# A minibinder for a Bifidobacteriaceae YbjN domain, mutation by mutation

Let's begin with the surface that the binder covered. Our target was a YbjN domain-containing protein from Bifidobacteriaceae, and the site took in a helix bearing both charged and hydrophobic side chains, some neighbouring strand residues, and a loop rich in alanine and proline.

Here is the target sequence: MSFEDYSVAIERRKATAMEICGIFDEDEVGRVEPVSYIQQMNGHMMITIWMFGNKKIYSAMFELQPDRAGDATPPGRTFFDVYRFKNIVDIRVDDFGCVISMRTGKKLELKSNTYEGSESFLNSAHGLVSLWDEYDD

And here is the starting minibinder, 92 residues long: SSNVKFEVNGKKYNHKEMLKLIKTFDADQLTELNGVFSSVSKQYVELFKEGKLSKKEYAAMYEVIDDLQLEVAKQMKKLGGKEGLLKFLNSP

Here is the predicted structure of the unmutated complex.
């Protein structure tokens, strides 16, 4: 089963993730396109969606249970993390990915092989750097 | 645009009625709704596989569930703030 068979479900999950971000923080996201990763783990398809705001990074993970009949994916579980720009000490971008270094020593490693494609990834990664450079702290 | 019904405590509610009900719920009641949504979703998946639902009816059911789940998230934030919502979203 190819990722093209899941496209409707993926776009629905991305829309839901953006709506959840809006519930957390109004008008925070939308200037930079999200990046998404699809992984099969223990027989479950998972999608992780990274959303880049003006002051924060959000990640949301859903169980993706697509049916070839289209948008048949039932509501899945979500895992939701928030990373504040004030805790970012470095962002490094190259052709293979983006590494976001946190003040705690944690590193967020985002590879360029996204659902949206590597060109879209690089545009989003450079967009994130621009948002972080604009951040006044 | 959907006739989907949700059974809560032996009573059936449509989309609009569920939106109103969610606004009255505490955190435990909101968490219990996950089972209600799952039950309806499973029923509709089986009816769709059996050819007893149109694609339009099936999609409309998921649009309703998505809308209700977002209302649950809004209510969770109202009850417990960002921390309460985060705990709800990350609960097992």

Every structure and binding effect I describe was computed rather than measured.

At the outset, the binder's third helix ran from Tyr62, against the target's loop, to Leu70, Lys74 and Lys77, along the target's helix. Its fourth helix presented Lys82, Leu85, Leu86, Leu89 and Asn90. A script chose the mutations, making each variant from the best design so far, which I'll call the parent sequence.

## L89T

With L89T, predicted affinity decreased sharply. In the parent sequence, Leu89 rested against the target's Ile20, Phe24, Thr78 and Phe80, bridging helix and strand. With threonine there, the binder could not be placed reliably. A shorter, more polar side chain presumably filled that hydrophobic patch poorly, and the mutation was dropped.

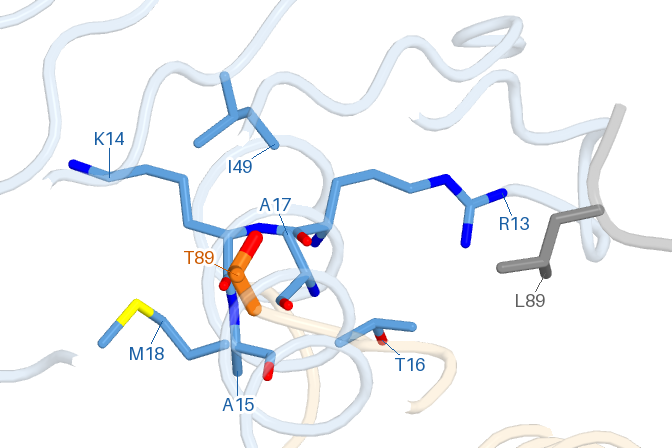
L89T overlaid on the parent's pose near target residues Arg13 to Met18 and Ile49, with the old side chain gray, the new one orange and the target's residues blue. In every panel, a dashed line is a polar contact in that particular model; the text goes by what most predictions agree on, which may be fewer bonds.

## L70F/L89S/N90L

The variant L70F/L89S/N90L was predicted to bind much more weakly. Binder Leu70 had lain against the target's Glu19, Leu89 had occupied the hydrophobic patch, and Asn90 had hydrogen-bonded to the backbone of target Phe80. No dependable pose emerged, and the parent sequence stood. You might suspect the serine, but we cannot divide the blame among three simultaneous mutations.

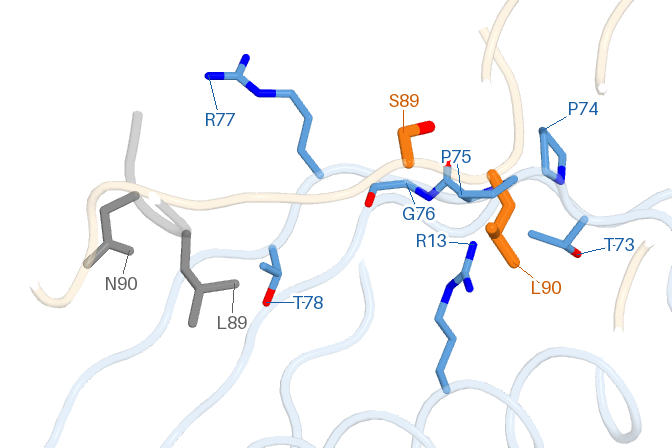
L89S and N90L overlaid on the parent's pose, with target Arg13 and Thr73 to Thr78.

## N90K

The predicted effect of N90K was negative. It replaced the amide that had bonded to the target's Phe80 backbone, and left the binder's position uncertain. Lysine can donate hydrogen bonds too, but its long, charged side chain may have been a poor match for that spot on the strand. Asparagine stayed.

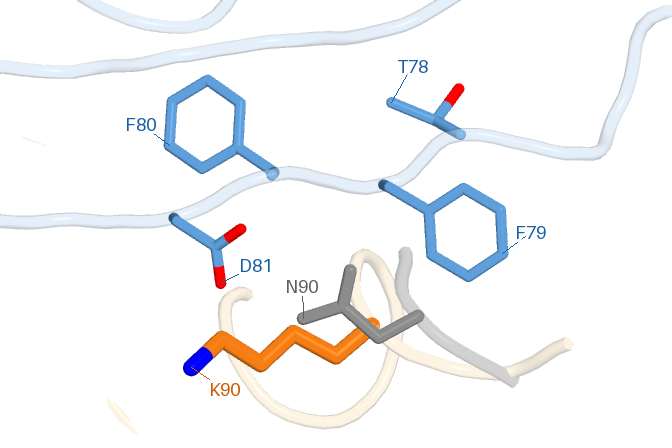
N90K beside target Thr78, Phe79, Phe80 and Asp81.

## L70M

With L70M, predicted affinity increased. Leucine had touched the target's Glu19, whereas methionine reached both Glu19 and Ile20. The pose shifted too, bringing binder Asp66 near the similarly charged Glu19. My reading is that the extra hydrophobic packing of a longer, flexible side chain outweighed any repulsion. This variant became the parent sequence.

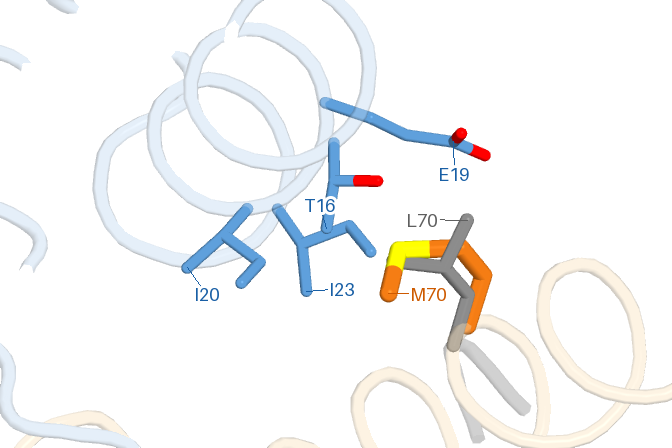
L70M with target Thr16, Glu19, Ile20 and Ile23.

## F48Y/M70L/A73V

The variant F48Y/M70L/A73V was predicted to bind more tightly. In the binder's third helix, Ala73 had only grazed the target's Ile23, and the larger valine now packed against it. In the second helix, Phe48 had brushed target Ala69, while tyrosine made no consistent contact.

Notice that position 70 returned to leucine, keeping its contact with target Glu19 but giving up Ile20. Meanwhile, binder Asp66 no longer sat near Glu19, and binder Lys77 and Asn90 gained packing against target Ile23 and Phe80, respectively. Valine offers an appealing explanation, but it was never tested alone. All three mutations went into the parent sequence.

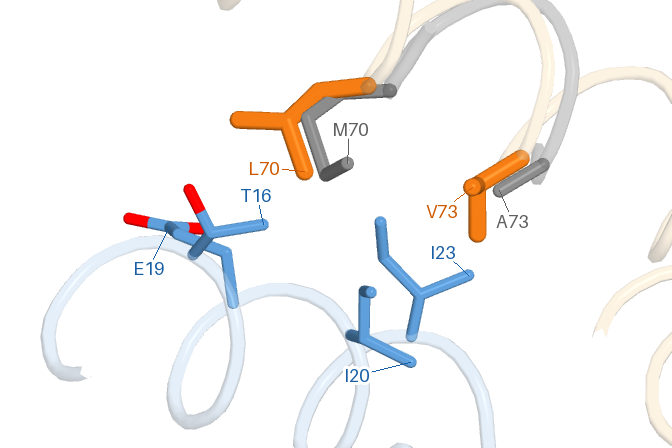
M70L and A73V with target Thr16, Glu19, Ile20 and Ile23.

## N90E

N90E had a strongly negative predicted effect. By now, binder Asn90 both packed against the target's Phe80 and hydrogen-bonded to its backbone, while its own backbone bonded to target Arg77. The glutamate variant gave no trustworthy complex and was discarded. A carboxylate cannot donate a hydrogen bond as an amide can, which may have mattered here.

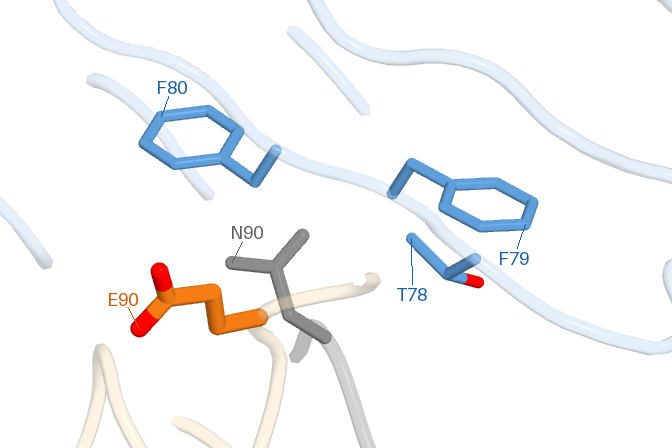
N90E overlaid on the parent's pose beside target Thr78, Phe79 and Phe80.

## L89N

L89N brought a large decrease in predicted affinity. The leucine had been nestled against the target's Ile20 and Phe80, and without it the binder found no convincing position. Asparagine branches much as leucine does, but it is polar. Taken with the threonine result, this suggested a need for hydrophobic bulk, and Leu89 remained.

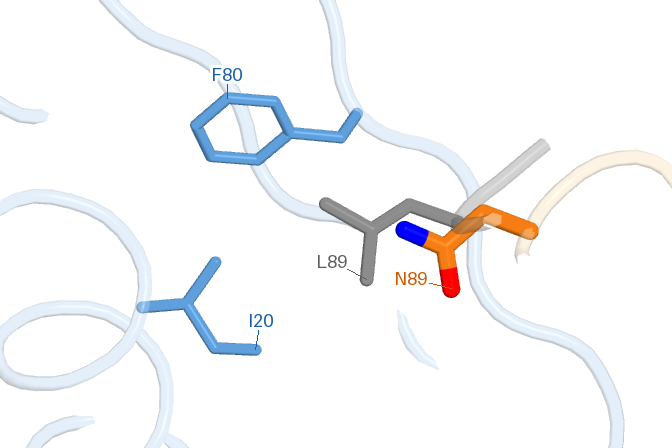
L89N overlaid on the parent's pose with target Ile20 and Phe80.

## Y62M

With Y62M, predicted affinity decreased. Binder Tyr62 had leaned on the target's Pro74, with its backbone hydrogen-bonded to target Arg12, whereas methionine made only glancing contact with target Ala72. The binder shifted, so that its Tyr58 came away from Ala72, and its Asn90 lost both the bond to target Arg77 and the packing against Phe80. Perhaps the flexible methionine held the loop less steadily than the ring had. The parent sequence was unchanged.

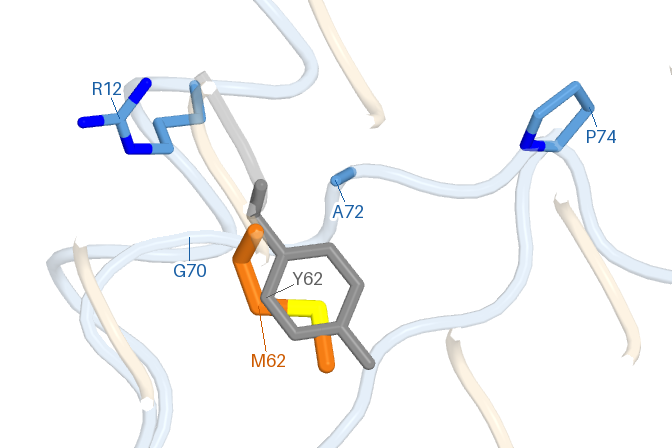
Y62M with target Arg12, Gly70, Ala72 and Pro74.

## L86A

Back on the fourth helix, the L86A variant was predicted to bind far more weakly. Binder Leu86 had contacted two aromatic residues of the target, Phe24 and Phe80. Alanine's lone methyl group probably could not span them, although the new pose was too uncertain to show this. The parent sequence kept its leucine.

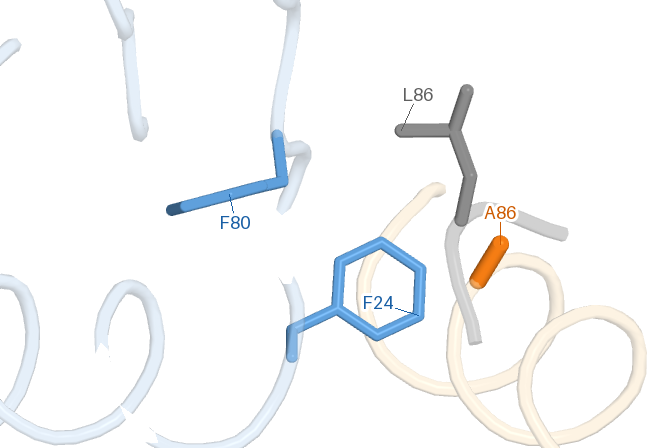
L86A with target Phe24 and Phe80.

## Y62M/K82I/P92M

For Y62M/K82I/P92M, predicted affinity decreased greatly. Consider what the old residues had done. Binder Tyr62 had covered the target's Pro74. Lys82 had packed against target Phe24 and formed a salt bridge with Asp25, albeit near the target's positive Lys56. Pro92, at the binder's tail, had only skimmed target Arg77. The drop exceeded that for Y62M alone, so losing the salt bridge could have hurt, but without a reliable pose the cause stayed open. None was carried forward.

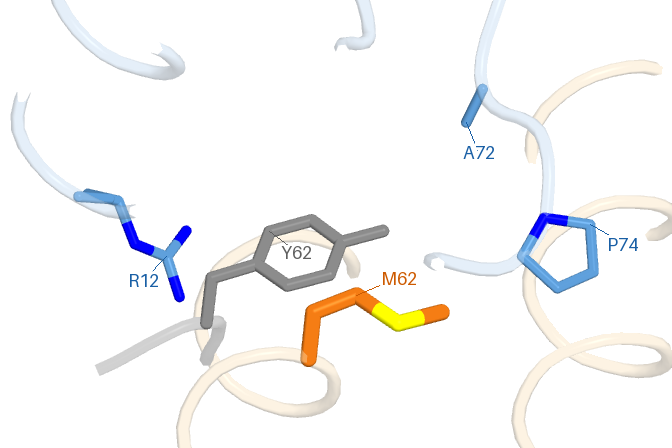
Y62M with target Arg12, Ala72 and Pro74.

## L70Q

The predicted effect of L70Q was strongly negative. Glutamine lay against the target's Glu19 just as leucine had. Elsewhere, binder Tyr62 gained a hydrogen bond to target Arg13, and binder Asn90 stopped packing against target Phe80. These modest changes hardly explain so large a loss. Possibly a polar amide was costly to bury where leucine and methionine had both been accepted. Leucine was retained.

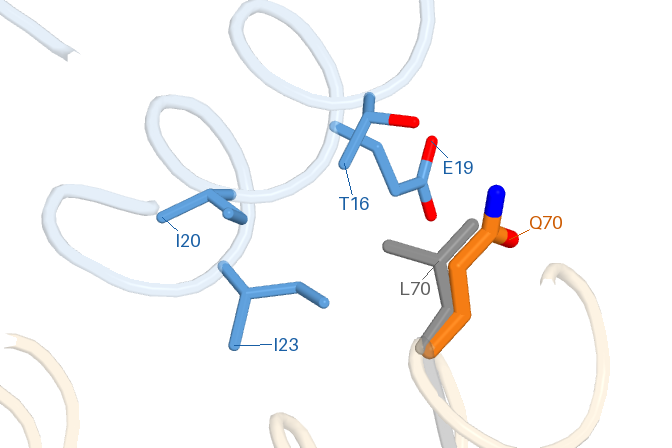
L70Q with target Thr16, Glu19, Ile20 and Ile23.

## N90F

With N90F, the binder was predicted to bind much more weakly. You might expect a new ring to suit the target's Phe80, but phenylalanine cannot make asparagine's side-chain hydrogen bond to that residue's backbone, and it may also have been too bulky. No well-defined complex formed, and the mutation was set aside.

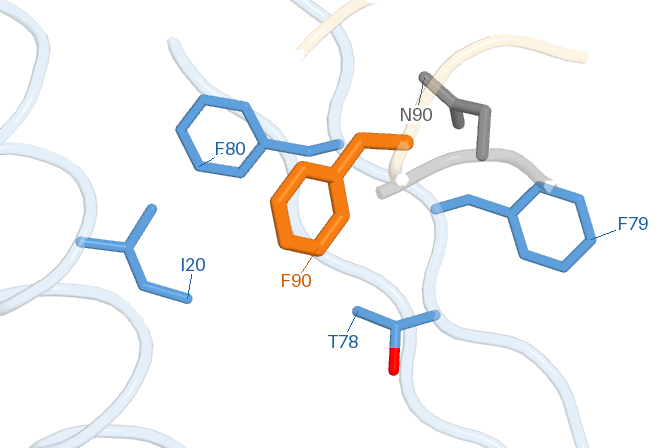
N90F with target Ile20, Thr78, Phe79 and Phe80.

## L70F/L85R/N90S

For L70F/L85R/N90S, predicted affinity decreased steeply. Binder Leu70 had met the target's Glu19, Leu85 had rested on target Phe24, and Asn90 had held the target's strand at Arg77 and Phe80. Arginine may have brought charge too near the hydrophobic patch, and serine may have been too short to replace asparagine. With the binder's placement in doubt and no mutation isolated, those remain guesses. The parent sequence stood.

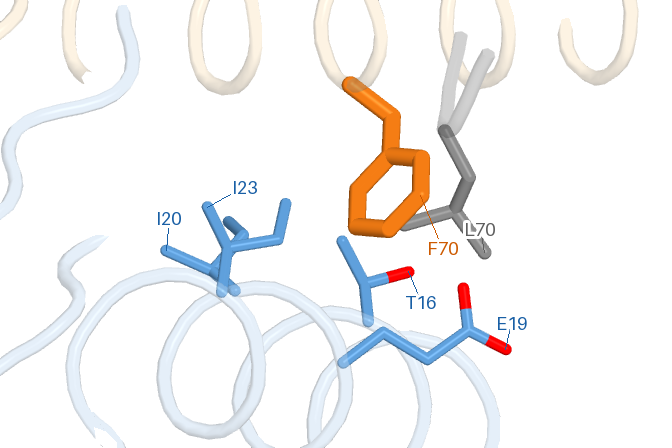
L70F with target Thr16, Glu19, Ile20 and Ile23.

## Y58Q

Y58Q left predicted affinity essentially unchanged. Tyrosine and glutamine both packed against Ala72 in the target's loop, so that small contact apparently did not require an aromatic ring. With nothing gained, the parent sequence kept Tyr58.

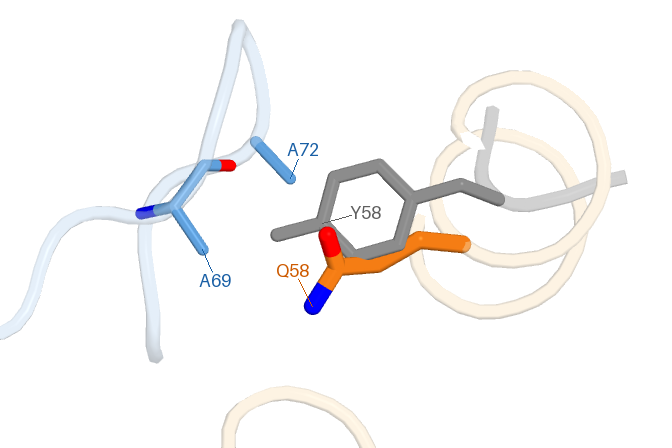
Y58Q with target Ala69 and Ala72.

## Y58L/Y62V/K77R

The variant Y58L/Y62V/K77R was predicted to bind far more tightly. Binder Leu58 and Val62 kept the tyrosines' packing against target Ala72 and Pro74, though position 62 lost its backbone bond to target Arg12. Binder Arg77, like the lysine before it, lay against target Ile23 and hydrogen-bonded to the backbones of Ile23 and Phe24, but it lacked lysine's salt bridge to target Glu26. Binder Asp66 also lost its salt bridge to target Arg12.

So what was gained? Binder Ser41, Val45 and Lys55 now packed against target Pro74, Asp67 and Ala72, respectively. I suspect that trimming two bulky rings let more of the binder settle onto the loop, although no single mutation can take the credit. This variant became the parent sequence.

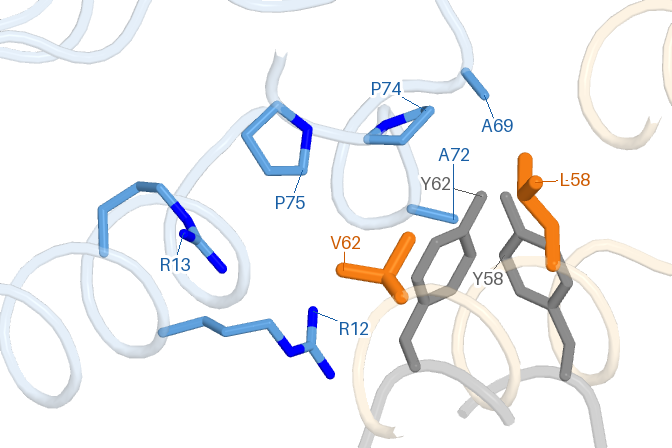
Y62V and Y58L with target Arg12, Arg13, Ala69, Ala72, Pro74 and Pro75.

## S41V/V45K/K55V

S41V/V45K/K55V had a large negative predicted effect. Binder Val41 kept serine's contact with target Pro74. Position 45 traded packing against target Asp67 and Pro74 for a hydrogen bond to target Gln65, and position 55 lost its hold on target Ala72. Binder Asp66 regained its salt bridge to target Arg12, and binder Gln69 reached target Pro75, but in the fourth helix Leu89 and Asn90 lost packing against target Ile20 and Phe80, respectively. The new contacts seemingly could not repay the packing lost at both ends of the site, and the variant was dropped.

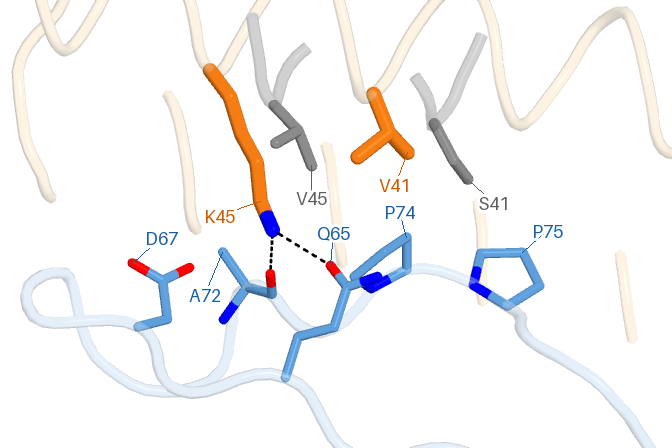
V45K and S41V with target Gln65, Asp67, Ala72, Pro74 and Pro75.

## F48Y/Y58L/Y62V/A73V/K77R

The best design overall carried F48Y/Y58L/Y62V/A73V/K77R. It was predicted to bind far more tightly than the starting minibinder, with a confidently modelled interface.

Here is its sequence: SSNVKFEVNGKKYNHKEMLKLIKTFDADQLTELNGVFSSVSKQYVELYKEGKLSKKELAAMVEVIDDLQLEVVKQMRKLGGKEGLLKFLNSP

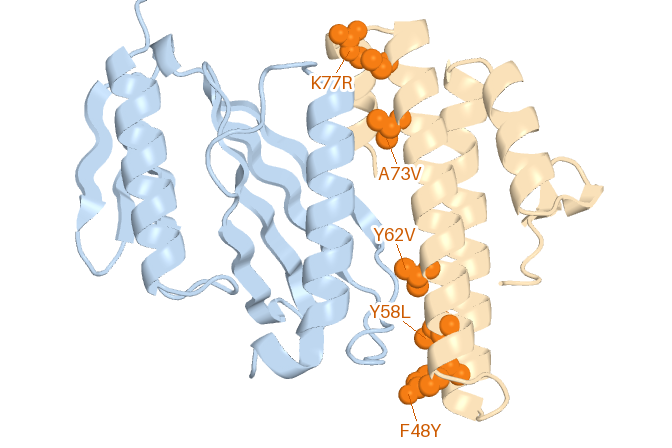
The whole final complex, with the target pale blue, the binder pale orange and the side chains that differ from the start as orange spheres.

So what did this target want from a binder? Above all, the predictions favored leucines at binder positions 86 and 89, over the hydrophobic patch formed by target Ile20, Phe24 and Phe80, and asparagine at 90 to bond to the strand's backbone. Binder Lys82 and Leu85 flanked that patch, though neither was tested alone. Along the target's helix, the predictions favored leucine or methionine at 70, with Val73 and Arg77 arriving in successful combinations. Against the loop, they favored compact aliphatic side chains at 45, 58 and 62, again on the evidence of combined mutations, and position 58 also tolerated glutamine.

The predictions argued against polar side chains at 70 or 89, alanine at 86, methionine at 62, and charged or aromatic residues at 90. They also cautioned against giving up packing for an extra hydrogen bond or salt bridge.